# A helical minibinder on cockroach troponin C

The starting design is a 71-residue, three-helix minibinder against troponin C from Blattella germanica, the allergen Bla g 6.0101.

Target: MDELPPEQIQLLKKAFDAFDREKKGCISTEMVGTILEMLGHRLDDDMLQEIIAEVDADGSGELEFEEFVSLASRFLVEEDAEAMQQELREAFRLYDKEGNGYITTNVLREILKELDDKITAEDLDMMIEEIDSDGSGTVDFDEFMEVMTGE

Starting design: SKKSGKNRFRSLFLKQIVREKAKKFGLSDDEIDDVEKFLDEILDSVPISSPKSFYFVLFLALALIAAIINS

Predicted starting complex, target first:
């Protein structure tokens, strides 16, 4: 039915069950608007209602698991590369506060240590070497994008 | 190393992105910890290896934040 792989459907089920704390078998369609706002989408009321109507076929204001899968597949299949790039650019700017267009590997070491207190010095050296493959001592946004997207 | 350093880097930075979103939308420190536990469970089973997997995990994390906000 959808283009999502089975392992992603299983993760969606795990997430749906976590959201459905009352075990009603459904979750609120208010989540749709909230998710879209977090992704930076600005939709007028007509467009938001069209999306909700596609996934909430019975007009109940609630999503069953199948409708949640349809919602997820709509965003994941039709993902906007610009929206993903914008999220990564905002993350990059958190650590490139001076707006130089790059983060030094020393700054990266500090970030990684703060994010993972179990990281060893050897792990850190290996991670930095993979990220800064040309040994320049800096990672610009294009390099950051390639590392984050796996391509 | 056993797992690539790039996968470990992606996971840590994704968690940071999600943490910043949770703060922006007003989650408490305890709620942020719950979101991060959820992410750790997903990332243990699904490494980020492509743009599609990155966006998928981000979607799941944002959906959890939305569920907390709307609860």
């Amino acid at each position: 039915m959808d283009e999502l792989p089975p392992e992603q459907i299983q993760l969606l089920k795990k997430a749906f069950d976590a959201f459905d704390r009352e075990k009603k078998g459904c979750i609120s369609t208010e989540m749709v608007g909230t998710i879209l706002e977090m992704l930076g989408h600005r939709l007028d009321d007509d467009m938001l209602q069209e999306i909700i109507a596609e996934v909430d076929a019975d007009g109940s204001g609630e999503l069953e698991f199948e409708e949640f899968v349809s919602l997820a597949s709509r965003f994941l299949v039709e993902e906007d590369a610009e929206a993903m790039q914008q999220e990564l650019r905002e993350a990059f700017r958190l650590y490139d506060k001076e707006g130089n267009g790059y983060i030094t590997t020393n700054v990266l070491r500090e970030i990684l240590k703060e994010l993972d207190d179990k990281i060893t010095a050897e792990d850190l050296d290996m991670m930095i070497e993979e990220i800064d493959s040309d040994g320049s001592g800096t990672v610009d946004f294009d390099e950051f994008m390639e590392v984050m997207t796996g391509e | 190393s056993k797992k690539s350093g790039k996968n470990r880097f992606r996971s840590l930075f994704l968690k940071q992105i999600v943490r910043e979103k949770a703060k922006k939308f007003g989650l408490s420190d305890d709620e942020i910890d719950d979101v991060e536990k959820f992410l750790d469970e997903i990332l243990d089973s699904v490494p980020i290896s492509s743009p599609k997997s990155f966006y998928f995990v981000l979607f799941l994390a944002l959906a959890l934040i939305a569920a907390i906000i709307n609860s």

Binder helix 1 lies mainly against the target's C-terminal lobe, while helix 3 runs along the N-terminal lobe and helix 2 touches its edge. All structures and effects here are unverified predictions from a model, not measurements. Each mutant is compared with the baseline, the best design so far.

## The two lobes

The mutant with F25→M, S45→F and P51→F scores level with the baseline. Binder F51 keeps proline's contacts with target M84 and T149 and adds E79. Binder M25 holds target M38 but loses E37, and F45 finds no steady partner.

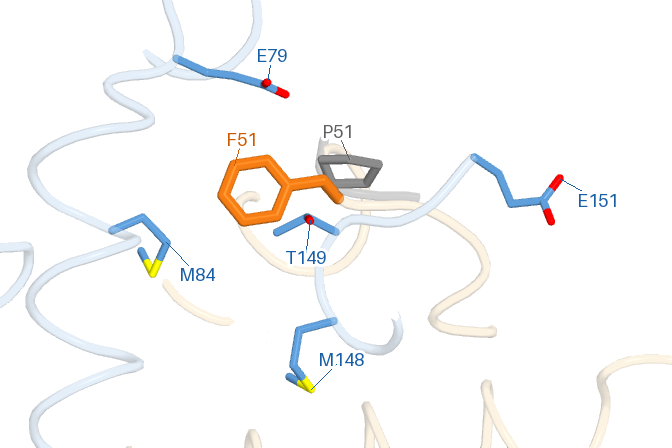
P51→F near target E79, M84 and T149, with the old side chain gray, the new one orange and target residues blue. Throughout, dashed lines are the polar contacts of just the one model drawn; a bond that most other predictions lack is treated as absent in the text.

With L58→R and A66→L, predicted affinity is essentially unchanged. Binder R58 trades packing on target L39 for a backbone hydrogen bond there and a salt bridge to E87. Binder L66 extends from target M31 and T34 to F19, I35 and M38. Contacts lost elsewhere may offset these gains.

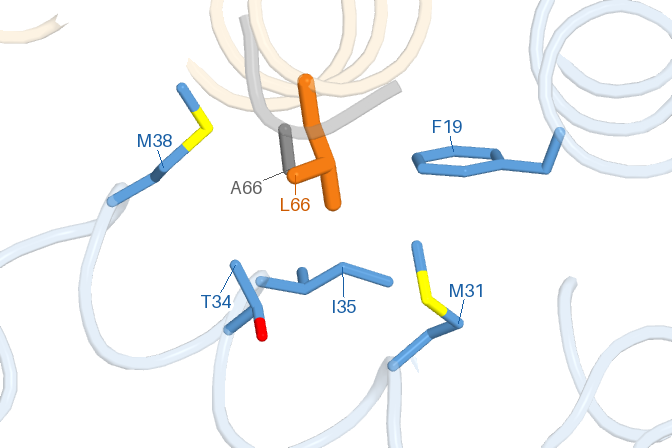
A66→L among target F19, M31, T34, I35 and M38.

## Helix 1 and the C-terminal lobe

S4→A and L12→F leave the modelled interface about as good as before. Binder F12 keeps target L115 and exchanges D116 for Y95 and I111. Position 4 contributes little either way, and the binder's nearby backbone hydrogen bonds to target E130 disappear.

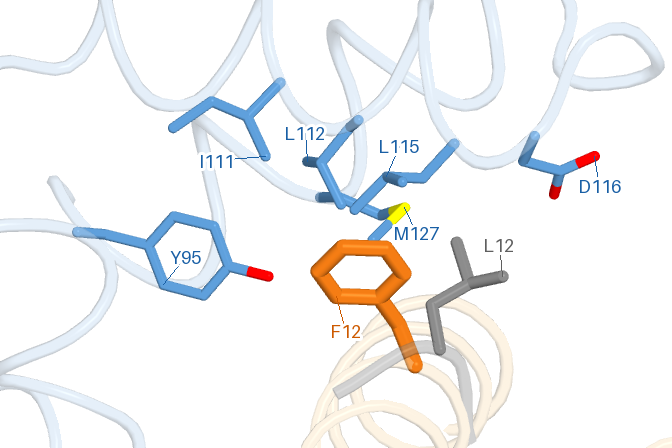
L12→F beside target Y95, I111, L115 and D116.

Combining F9→N with F25→Q makes no appreciable difference to predicted affinity. Binder F9 fills a hydrophobic pocket that includes target L108, L112, F144 and M148, whereas N9 touches only M127 and I131, hydrogen-bonding to the M127 backbone. Binder Q25 retains target M38. The contacts do not readily explain why so much packing is dispensable.

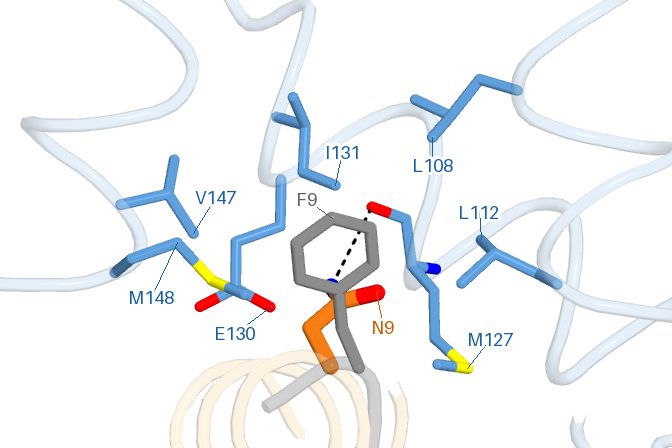
F9→N amid target L108, L112, M127, I131 and M148.

Q16→L with E20→K also scores alongside the baseline. Binder L16 replaces a hydrogen bond to target Y95 with packing, and K20 rests on target L94 as glutamate did. The aliphatic stem common to both may matter more than the charge.

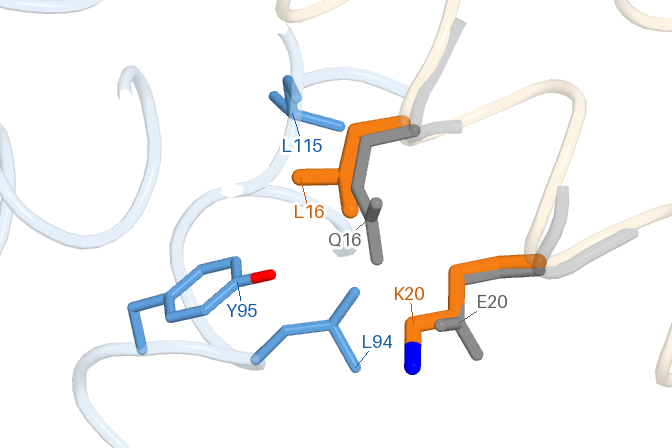
Q16→L and E20→K by target L94, Y95 and L115.

## Helix 3 and its neighbours

With K52→E and N70→H, the modelled interface improves, and both changes enter the baseline. Binder N70 touches target E30 and hydrogen-bonds to T34. H70 keeps these contacts, adds hydrogen bonds to the E30 side chain and backbone, and packs against M31. Binder E52 brings a like charge near target E79, so histidine is the likelier contributor, though neither is tested alone.

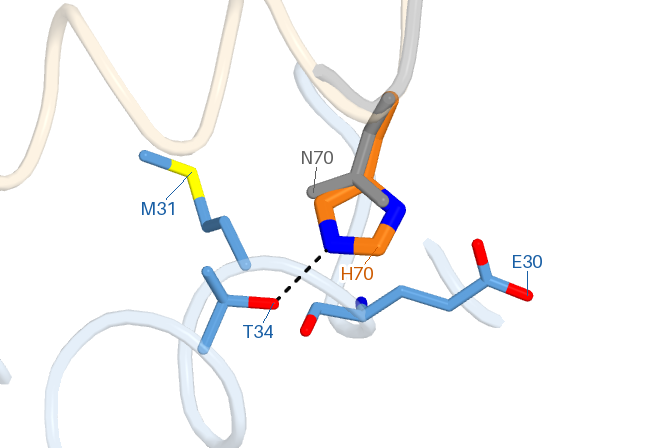
N70→H with target E30, M31 and T34.

Predicted affinity holds steady for K3→P and Y55→K. Binder K55 preserves tyrosine's packing on target L76 and M84, loses D80, and hydrogen-bonds to the backbones of L76 and E79. Binder P3 gives up only a marginal contact with target E130.

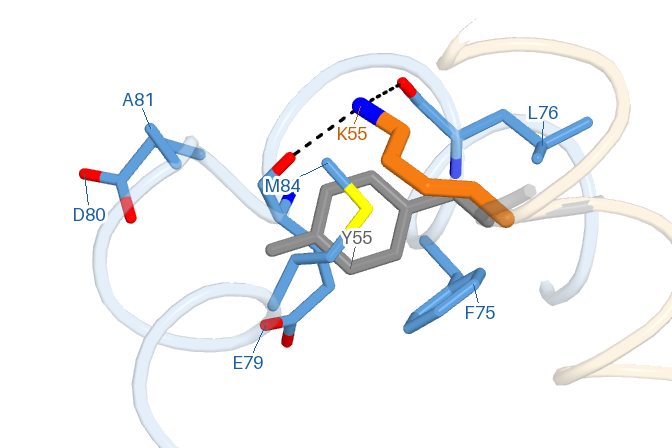
Y55→K near target L76, E79, D80 and M84.

The pair P51→E and F59→Y scores below the baseline. Binder F59 occupies a pocket of target L12, I35, F68, L71, A72 and F75; tyrosine loses L12 and L71 and brings a hydroxyl into nonpolar surroundings. Binder E51 leaves target T149 and approaches the negatively charged E79. Either could be costly.

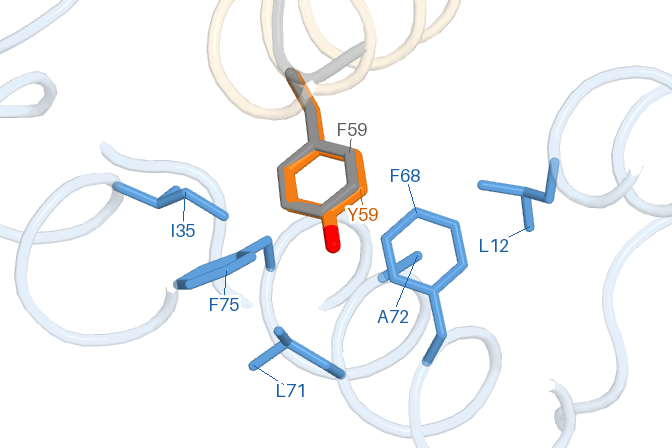
F59→Y among target L12, I35, F68, L71, A72 and F75.

For F13→I, Y55→K and L58→F, predicted affinity is higher, and all three are carried forward. Binder F58 packs against target L39, M84 and E87, where leucine only grazed L39. Binder I13 keeps target Y95, F144 and M148 but releases L108, I111 and L115, while K55 lies against target F75 and L76 and bonds to the L76 backbone. Better filling at position 58 is a plausible cause, but it is not isolated.

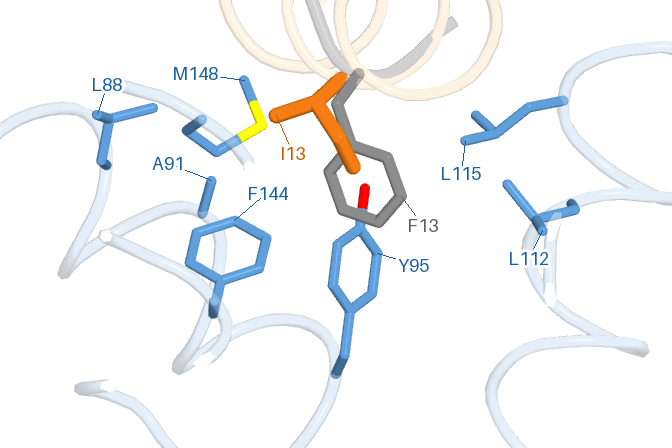
F13→I near target Y95, L115, F144 and M148.

## Charged edges and hydrophobic pockets

The modelled interface deteriorates with R8→Q, F54→M and F56→K. Neutral binder Q8 loses arginine's salt bridges to target D116 and D123, and K56 loses phenylalanine's packing on target L11 and L12. Binder M54 still contacts target M84 and M148, so the other two changes are the stronger suspects.

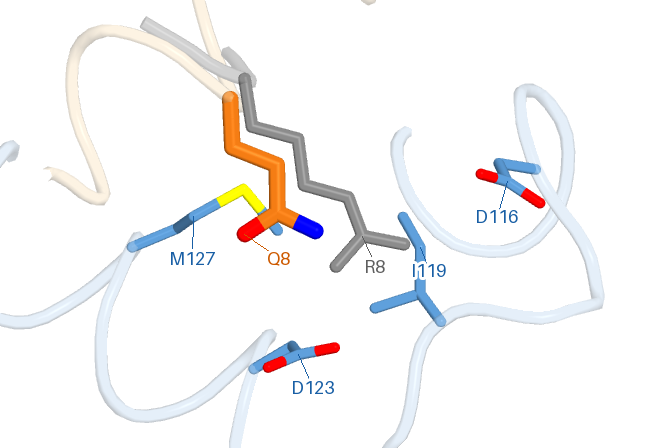
R8→Q near target D116, I119, D123 and M127.

F59→H, L62→I and A67→G together give lower predicted affinity. The more polar binder H59 leaves its pocket for target L39 and L76. Binder I62 retains target M38 and L39, but G67 nearly loses target F19 and M31, and glycine also tends to destabilize helices.

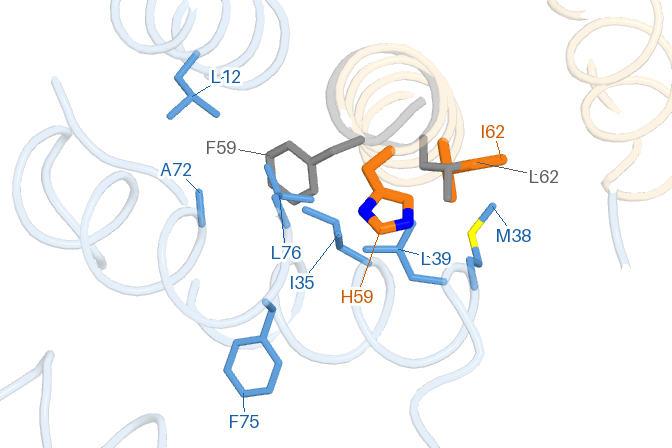
F59→H and L62→I near target I35, M38, L39, F75 and L76.

The mutant carrying K6→L, I13→L and L62→H scores far below the baseline. All three binder positions keep their target partners: E130 for position 6, Y95, F144 and M148 for 13, and M38 and L39 for 62. Helix 1 loses some neighbouring contacts, and histidine may suit its nonpolar site poorly, but the contacts do not account for so large a drop.

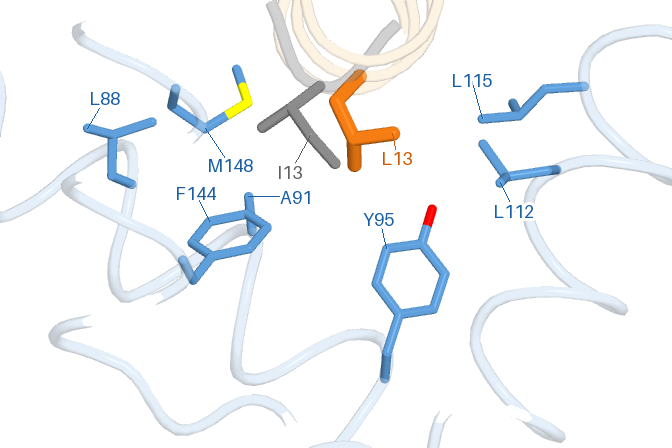
I13→L beside target Y95, F144 and M148.

Predicted affinity is lower with F25→H, I42→Q and L62→R. Binder R62 gains a salt bridge to target E79 but abandons M38, and binder K21 loses its hydrogen bond to that methionine's backbone. Binder H25 loses target E37, while Q42 settles against target L11. Since other replacements at 25 are tolerated, disruption at 62 seems the likelier cause.

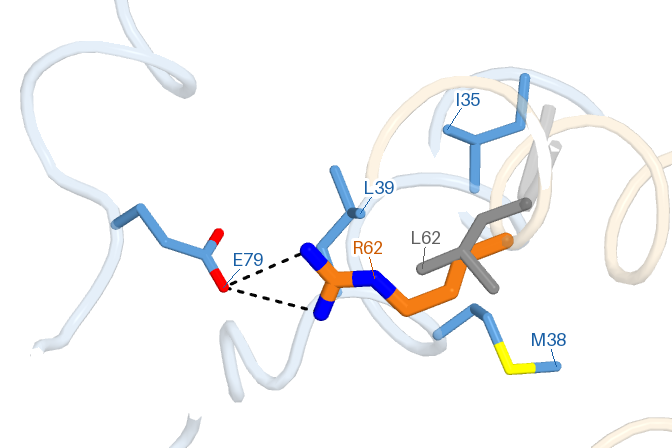
L62→R near target M38, L39 and E79.

Under K55→N and F59→P, the modelled interface deteriorates. The shorter binder N55 loses the backbone hydrogen bond to target L76 and most of its packing. Binder P59 touches only target L39 and L76, vacating the pocket, and its missing amide hydrogen may distort helix 3.

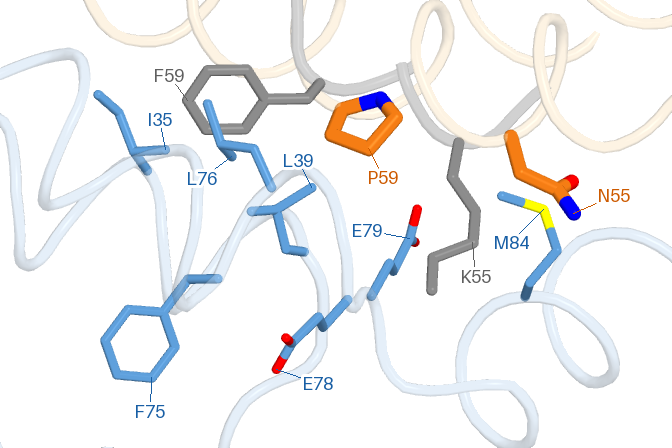
F59→P and K55→N near target I35, L39, F75 and L76.

## Around target F19 and the periphery

L64→M with A67→S scores above the baseline, and both changes are kept. Binder S67 preserves alanine's packing on target F19 and M31 and adds a hydrogen bond to R21. Binder M64 stays on target F19, which binder F38 now reaches too. The gain could come from the hydroxyl, the adjusted packing or both.

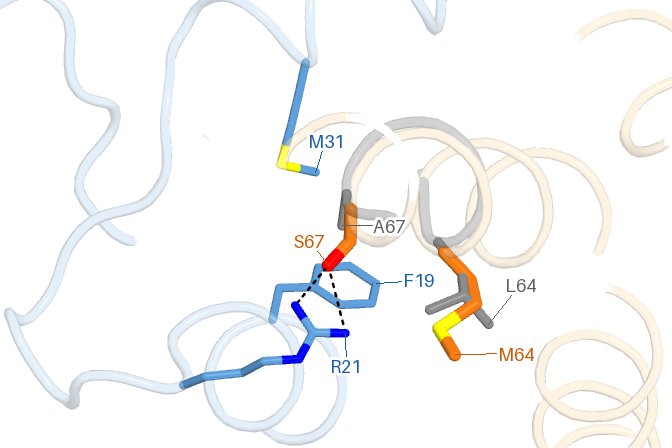
A67→S and L64→M with target F19, R21 and M31.

K6→R and P51→F leave predicted affinity about where it was. Binder R6 repeats lysine's contacts with target E130, including a backbone hydrogen bond that needs no particular side chain. Binder F51 adds target M84, again without evident benefit.

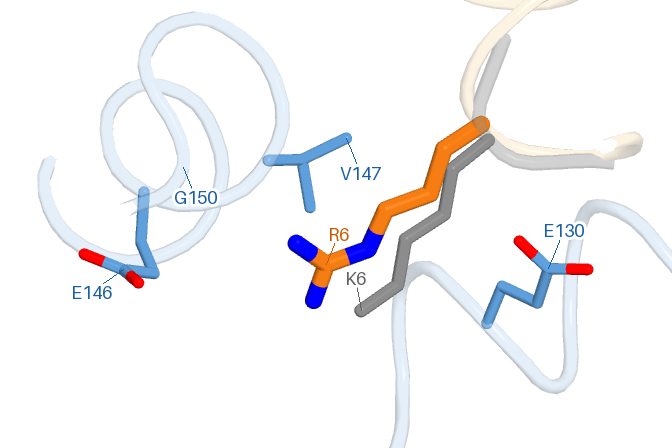
K6→R near target E130, E146, V147 and G150.

With F25→I and F38→W, the modelled interface is neither better nor worse. Binder W38 covers the same target A15 and F19 as phenylalanine, so its larger ring finds no new partner. Binder I25 keeps target M38 and loses E37.

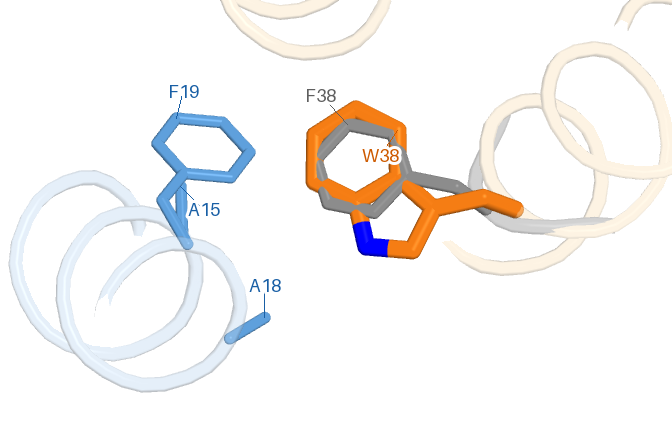
F38→W beside target A15, A18 and F19.

## What the target asks of a binder

The best design carries F13→I, K52→E, Y55→K, L58→F, L64→M, A67→S and N70→H. It scores far above the start, and its interface is modelled with confidence.

Final design: SKKSGKNRFRSLILKQIVREKAKKFGLSDDEIDDVEKFLDEILDSVPISSPESFKFVFFLALAMIASIIHS

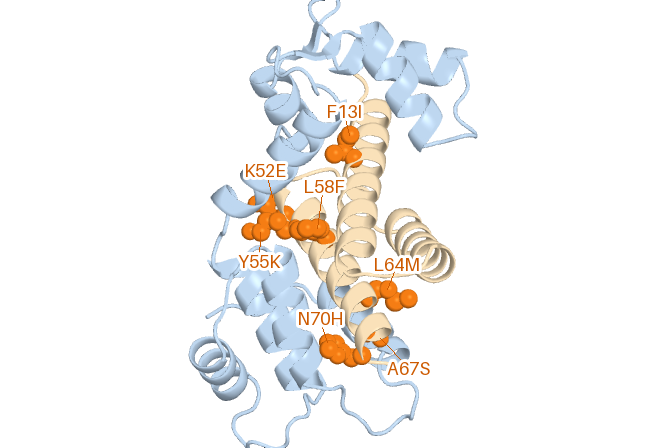
The final complex, with the target pale blue, the binder pale orange and side chains that differ from the start as orange spheres.

The predictions favor a hydrophobic face on binder helix 3: phenylalanine at 59 in the pocket around target F68 and F75, leucine at 62 against target M38 and L39, and aromatic rings at 56 and 58. At its margins they favor hydrogen-bonding side chains, with binder H70 meeting target E30 and T34, and S67 meeting target R21. On helix 1, they favor a positive charge at 8 facing target D116 and D123, and a hydrophobic residue at 13 against target Y95, F144 and M148.

Because the changes come in groups, these preferences are inferences. The models argue against polar residues or proline at binder position 59, polar or charged residues at 62, and removing the charge at 8 together with the ring at 56. Binder position 25 tolerates several side chains, and extra bulk at 12, 38 or 51 brings no predicted gain.